# Substitutions in a minibinder against a TetR-family regulator

The target is a putative TetR-family transcriptional regulatory protein. Its binding site is a largely hydrophobic surface built from helices, with charged residues on the neighbouring loops.

Target sequence: MRADARKNYSHILTVAREVVTEHGADASMRDIARRAGVGLATLLRHFPTREALFEALLCTNLDALTQKADELETSNSPEEALVSWFREWMAFAQSYRGVVALMAAAHTNPDSALYASCAAVHSASTRLLLRAQAEGTARTDMNGDDLFGLMSALGWLVDLPSFAPRADHLAHIVTSAILTNPSSNGVKKATR

Starting binder, 63 residues: SPEKERKRKKFQETLKQIPERMDAFFAYMADPKNRLDPKKKAKAEDELAEFLLKAFPELKKNN

Predicted complex (target, then binder):
Amino acid sequence: MRADARKNYSHILTVAREVVTEHGADASMRDIARRAGVGLATLLRHFPTREALFEALLCTNLDALTQKADELETSNSPEEALVSWFREWMAFAQSYRGVVALMAAAHTNPDSALYASCAAVHSASTRLLLRAQAEGTARTDMNGDDLFGLMSALGWLVDLPSFAPRADHLAHIVTSAILTNPSSNGVKKATR
Amino acid sequence: SPEKERKRKKFQETLKQIPERMDAFFAYMADPKNRLDPKKKAKAEDELAEFLLKAFPELKKNN
Repeated sequence: MRADARKNYSHILTVAREVVTEHGADASMRDIARRAGVGLATLLRHFPTREALFEALLCTNLDALTQKADELETSNSPEEALVSWFREWMAFAQSYRGVVALMAAAHTNPDSALYASCAAVHSASTRLLLRAQAEGTARTDMNGDDLFGLMSALGWLVDLPSFAPRADHLAHIVTSAILTNPSSNGVKKATR
Repeated sequence: SPEKERKRKKFQETLKQIPERMDAFFAYMADPKNRLDPKKKAKAEDELAEFLLKAFPELKKNN
């Protein structure tokens, strides 16, 4: 992709993120083009469909999530990294309705535009778990696929209106059950 | 407390079941005959939600 086309691509994505945040899933392609200062034809050359645009937005968010996991791995204890990871995951899942179903479909389909980004999230979460297990702070009877399954369950659940307000509590429950020696993170206080 | 420890152990066993149940749900929804049928989709989603509610009993607002 040429440098000037890449600049348009990135700019359109930045504007699209803002419009989707303001208007949700009903965001208009024409509206996005107008706000980005490009013609609709130019927008459609980069993103032929709304689905393609949404997938590109999701890819950038998933890649940012992977980068966050990498930062947590190098700057936090294994326990803190897992807790922070679930919080980041829950916030992400709440910000993009239906994301878990899209990731599940993409995870096993190399032809999906999301495949590499989903694989990277899965790999990053697996490394955080393996590190905690190696240091003795996480249960050893689950693997990266199990962790990803739990992330999927929580992400799917908070898409439901009745559970969305409980995202932080759900993350706390699950991380407390994964960690062998959890510090108190809200509800439960340690007693001797 | 012994009661808190029993609840924690039971929940940890339930945690082992959740990934398998999610895999089964997504495998079911991967088939267009299920995903595109509004009744089958709604039933599968309701059953998954019910399972997860049982797995996280503190979410039922009991007490």

The binder's first helix runs from the target's Arg139 and Asp141, past Leu150, to Trp156 and a patch around Val100. Its third helix lies against the target's Trp156, Leu157, Phe163 and Val174. Every structure and every effect on binding here comes from computation, with no experiment behind it. Each design is built on and compared with the best so far, called the working design, and substitutions are always in the binder.

1. Is the glutamate 45 to leucine variant predicted to be the better binder? No, it is predicted to be far worse. In the third helix, Glu45 rests against the target's Trp156. Leucine keeps that contact and reaches Leu160, but the binder shifts and its Ala49 and Leu52 lose Trp156. The added hydrophobic contact may come at the cost of the surrounding fit.

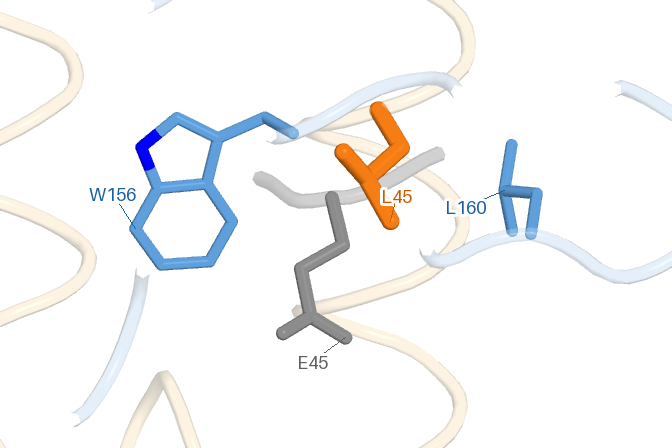
Glutamate 45 to leucine by the target's Trp156 and Leu160, with the old side chain gray, the new one orange and target residues blue. In every panel, a dashed line is a polar contact in that particular model; the description keeps to bonds found in a majority of the models.

2. How does predicted binding shift, if at all, with leucine 15 to phenylalanine? It stays about level. Leu15, in the first helix, sits against the target's Leu150 and Ala177. The larger ring keeps both and adds Arg139 and Val174, so there seems to be room here, but little reward for filling it.

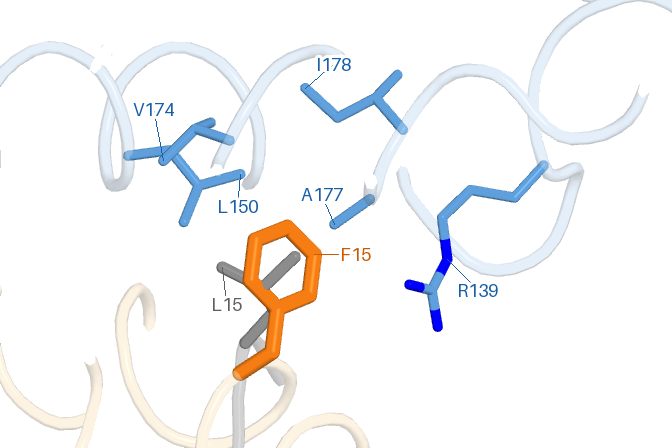
Leucine 15 to phenylalanine among the target's Arg139, Leu150, Val174 and Ala177.

3. Is modelled binding worse or better with phenylalanine 11 to arginine, lysine 16 to arginine and phenylalanine 56 to tyrosine? Far worse, and the binder has no reliable placement. Phe11 had covered the target's Ile173 and Ala177, Lys16 had formed a salt bridge with Asp141, and Phe56 had nestled among Leu154, Leu157, Ile173 and Val174. Burying a charge or a hydroxyl could be costly, but the three effects cannot be separated.

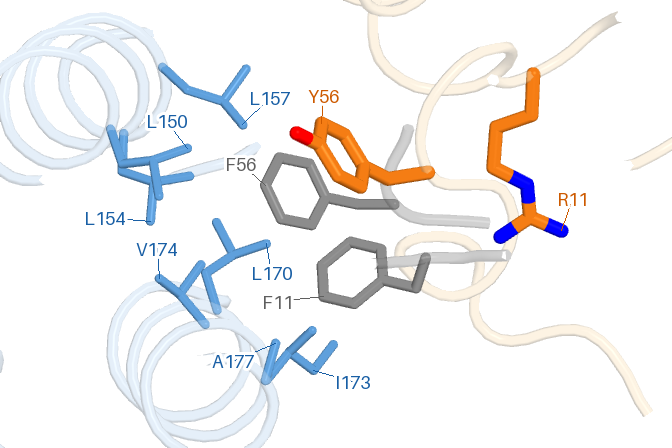
Phenylalanine 56 to tyrosine and phenylalanine 11 to arginine, near the target's Leu154, Leu157, Ile173 and Ala177.

4. Do methionine 22 to phenylalanine, glutamate 45 to isoleucine and leucine 52 to tyrosine make a better predicted binder? No, a much worse one, with no dependable bound structure. Met22 had lain on the target's Ser152 and Ala153, while Glu45 and Leu52 had met Trp156. Two new rings may crowd this region, though no single substitution can be blamed.

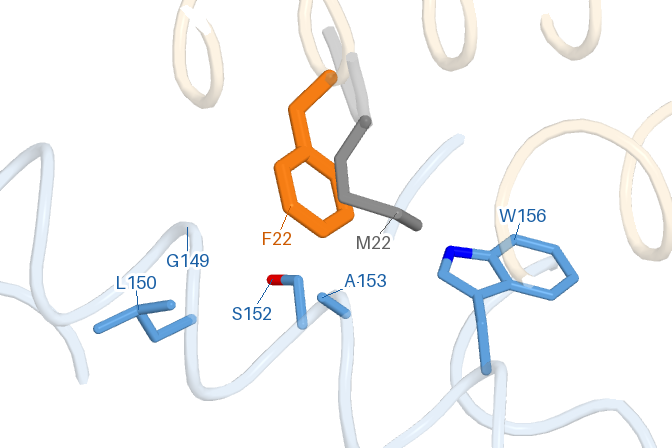
Methionine 22 to phenylalanine near the target's Ser152, Ala153 and Trp156.

5. Which way does computed binding move with leucine 52 to arginine? Sharply downward. Leu52 had fitted against the target's Trp156 and Leu157, and with arginine the binder's position becomes uncertain. A long, charged side chain is probably ill suited to such oily surroundings.

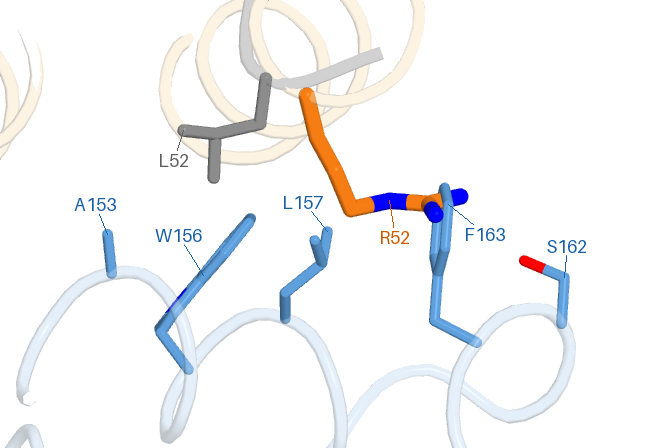
Leucine 52 to arginine, overlaid on the earlier design's pose, by the target's Trp156 and Leu157.

6. Is predicted binding worse or better with glutamate 45 to methionine? Far worse. Like leucine, methionine keeps the target's Trp156 and adds Leu160, and again the binder's Ala49 and Leu52 lose Trp156 while its Phe26 loses Ala101. The repetition suggests that a hydrophobic side chain here disturbs packing that glutamate, with its water-loving tip, leaves intact.

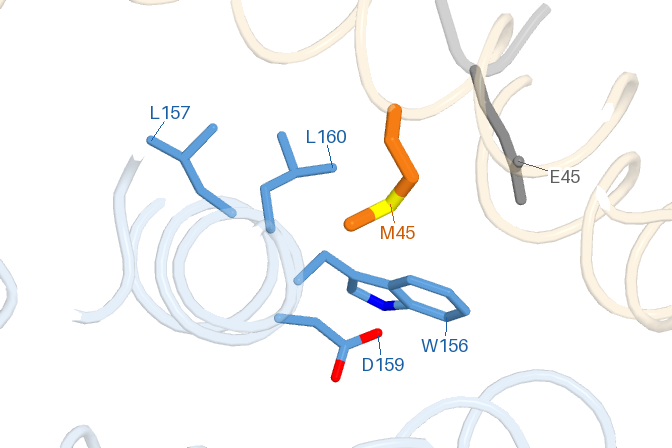
Glutamate 45 to methionine beside the target's Trp156 and Leu160.

7. Is the lysine 10 to leucine variant expected to bind better? Yes, and it becomes the working design. Neither side chain at this first-helix position holds a steady contact with the target. Elsewhere, the binder's Lys16 now meets Asp146 and its Leu59 meets Ile173. Leucine might steady the helix or ease repulsion among nearby lysines and arginines, but the contacts do not establish a cause.

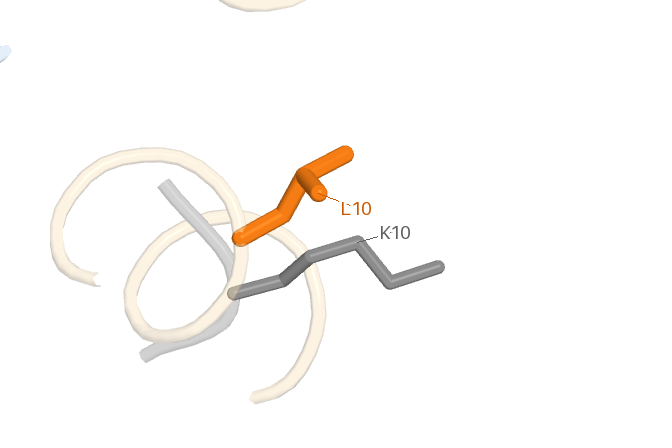
Lysine 10 to leucine, with the old binder overlaid on the new pose and no target residue near enough to draw.

8. How does modelled binding shift with leucine 53 to lysine? It shifts downward. Leu53, in the third helix, leans on the target's Phe163, whereas lysine only grazes it. Losing hydrophobic cover for that ring is a plausible explanation.

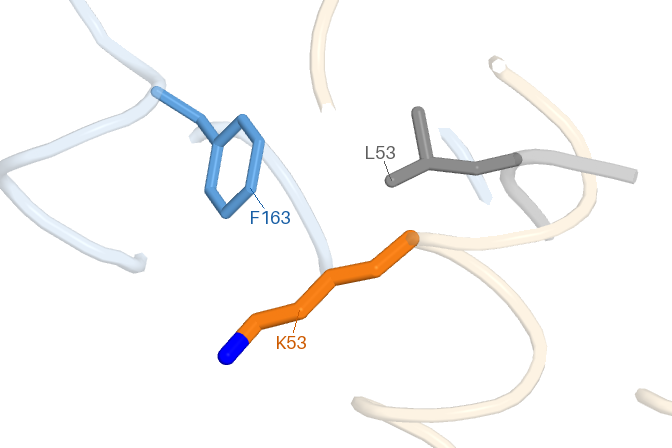
Leucine 53 to lysine next to the target's Phe163.

9. Is computed binding worse or better with leucine 52 to methionine? Much worse. In the working design, Leu52 touches the target's Ala153 and Trp156. Methionine keeps Ala153 but trades Trp156 for Leu157, and the binder's Met22 also loses Trp156. Being hydrophobic is apparently not enough, and a compact, branched shape may matter too.

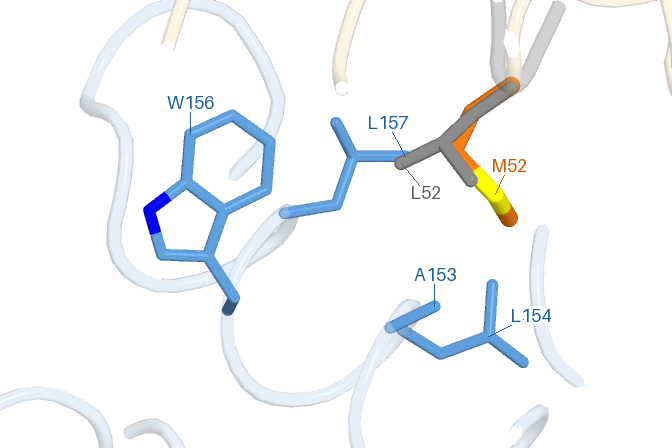
Leucine 52 to methionine among the target's Ala153, Trp156 and Leu157.

10. Does lysine 4 to glutamine give a better predicted binder? No, a comparable one. Near the start of the first helix, neither residue engages the target consistently, so removing this charge seems to matter little.

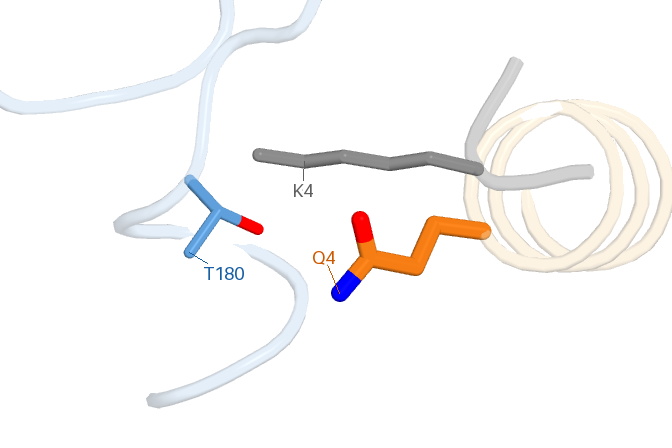
Lysine 4 to glutamine, with the target's Thr180.

11. What happens to expected binding with alanine 49 to phenylalanine? It rises, and the substitution joins Leu10 in the working design. In the third helix, Ala49 had touched the target's Trp156, while the ring reaches Leu157 and Phe163 instead. The binder's Leu53 gives up Phe163, and its Asp23 gains a hydrogen bond to His107. The ring may be taking over the job of covering a hydrophobic patch.

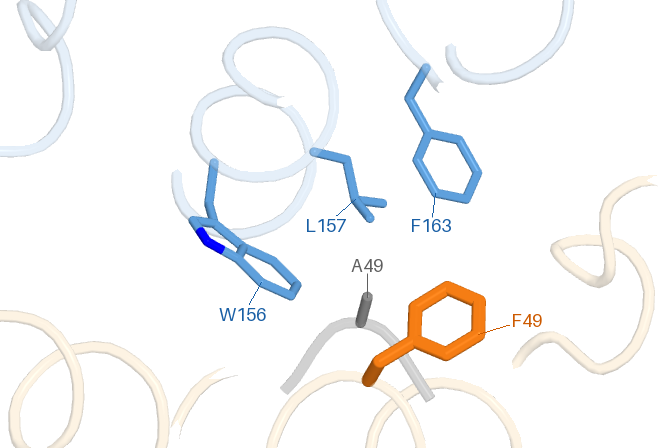
Alanine 49 to phenylalanine near the target's Trp156, Leu157 and Phe163.

12. Is predicted binding worse or better with phenylalanine 25 to valine? Far worse. Both residues reach the target's Trp156 from the first helix, but with valine the binder's Leu52 loses Trp156 and its Leu59 loses Leu157. Valine lacks a flat ring and is less comfortable in helices, and either could unsettle the packing.

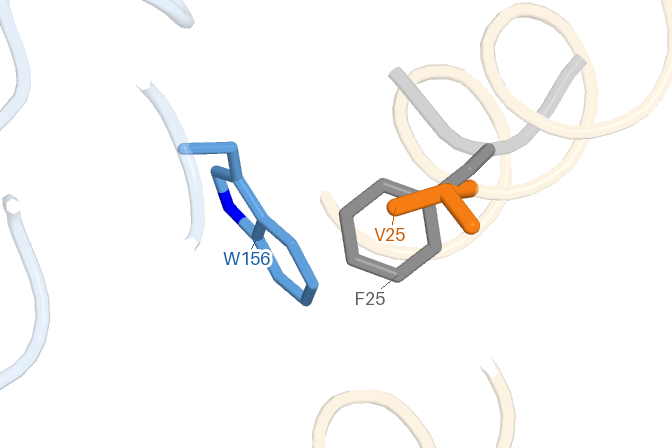
Phenylalanine 25 to valine against the target's Trp156.

13. Are isoleucine 18 to methionine, phenylalanine 26 to tyrosine and leucine 48 to phenylalanine predicted to improve binding? No, together they weaken it greatly. Met18 adds the target's Leu150 to an existing contact with Gly149, Tyr26 keeps Val100, Ala101 and Ala104, and Phe48 adds Ala153 to Trp156. These contacts explain neither the drop nor which substitution causes it.

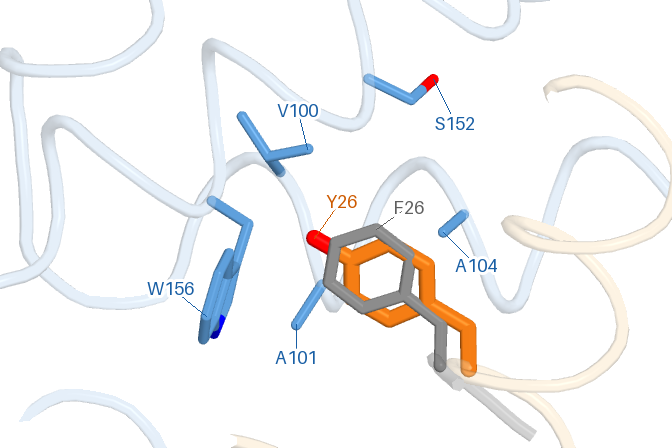
Phenylalanine 26 to tyrosine by the target's Val100, Ala101 and Ala104.

14. How does computed binding shift with phenylalanine 25 to histidine, phenylalanine 49 back to alanine and asparagine 62 to leucine? It shifts upward, and this becomes the working design. His25 keeps a ring against the target's Trp156, Ala49 retains Phe163 but loses Leu157, and Leu62 brushes Arg139, where asparagine had no steady partner. The binder resettles, bringing its Met22 and Phe26 onto Trp156 and letting its Gln12 hydrogen-bond to Asp141. The credit belongs to the combination, in which the ring at position 49 is evidently dispensable.

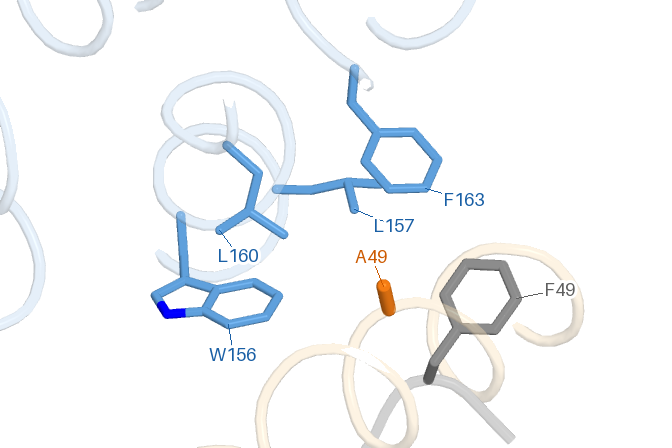
Phenylalanine 49 to alanine near the target's Trp156, Leu157 and Phe163.

15. Is modelled binding worse or better with lysine 16 to arginine? Neither, it is about unchanged. Lys16 no longer has a steady partner on the target, and arginine, with the same charge, finds none either. The working design keeps lysine.

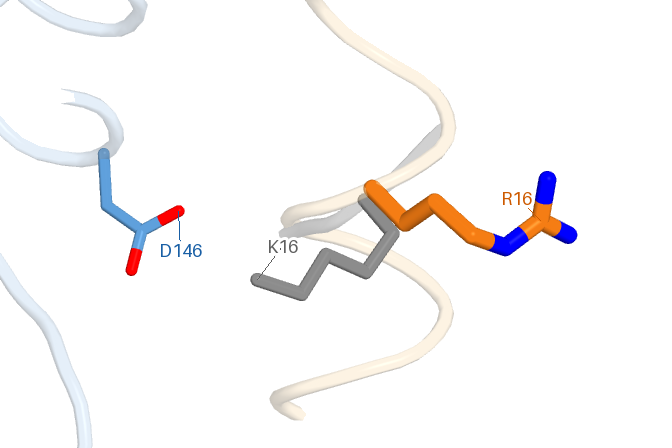
Lysine 16 to arginine, with the target's Asp146.

16. Is the leucine 52 to isoleucine variant predicted to be the better binder? No, it is comparable, so leucine stays. Both touch the target's Ala153, Trp156 and Leu157, although the binder's Gln12 loses a hydrogen bond to Asp141. Isoleucine matches leucine's size and is also branched, which may be why it is tolerated where arginine and methionine are not.

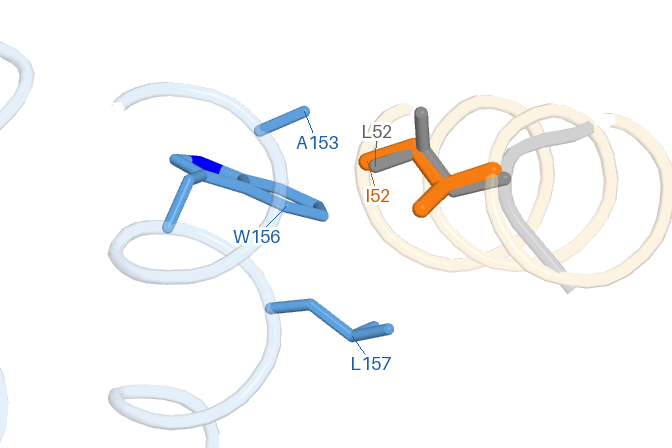
Leucine 52 to isoleucine among the target's Ala153, Trp156 and Leu157.

The best design overall is design 14, which carries lysine 10 to leucine, phenylalanine 25 to histidine and asparagine 62 to leucine. Its interface is modelled with confidence, and it is predicted to bind far better than the starting binder.

Final sequence: SPEKERKRKLFQETLKQIPERMDAHFAYMADPKNRLDPKKKAKAEDELAEFLLKAFPELKKLN

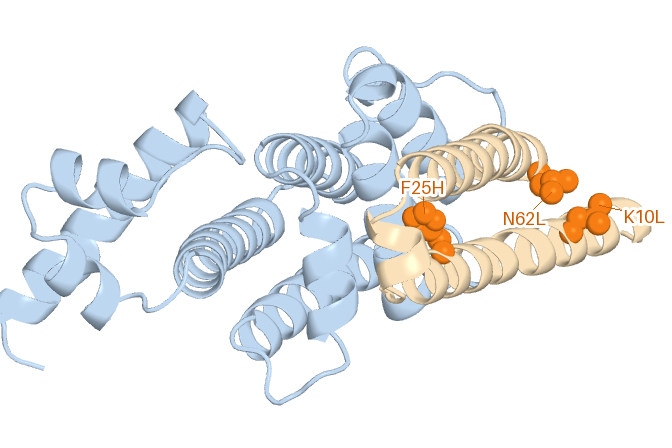
The final complex, with the target pale blue, the binder pale orange and side chains that differ from the start as orange spheres.

So what does this target want? The predictions favor close packing around its Trp156, supplied by the binder's Met22, His25, Phe26, Glu45, Leu48 and Leu52. They favor leucine or isoleucine at position 52, a ring at 25, glutamate at 45 and leucine at 53, facing the target's Phe163. Position 15 accepts leucine or phenylalanine, and the preference at 49 appears to depend on the rest of the design.

The binder's Phe26 also covers the target's Val100 patch, and its Phe56 sits among Ala153, Leu154, Leu157 and Val174, though neither is tested alone. Polar contacts finish the edge, with the binder's Gln12 hydrogen-bonding to Asp141 and its Asn63 to Arg139 and nearby target backbone. Positions without a steady contact can matter too, as Leu10 suggests.

The predictions disfavor arginine or methionine at 52, lysine at 53, valine at 25, and leucine or methionine at 45. Extra bulk and extra contacts are no guarantee of better modelled binding, especially when they disturb the fit around the target's Trp156.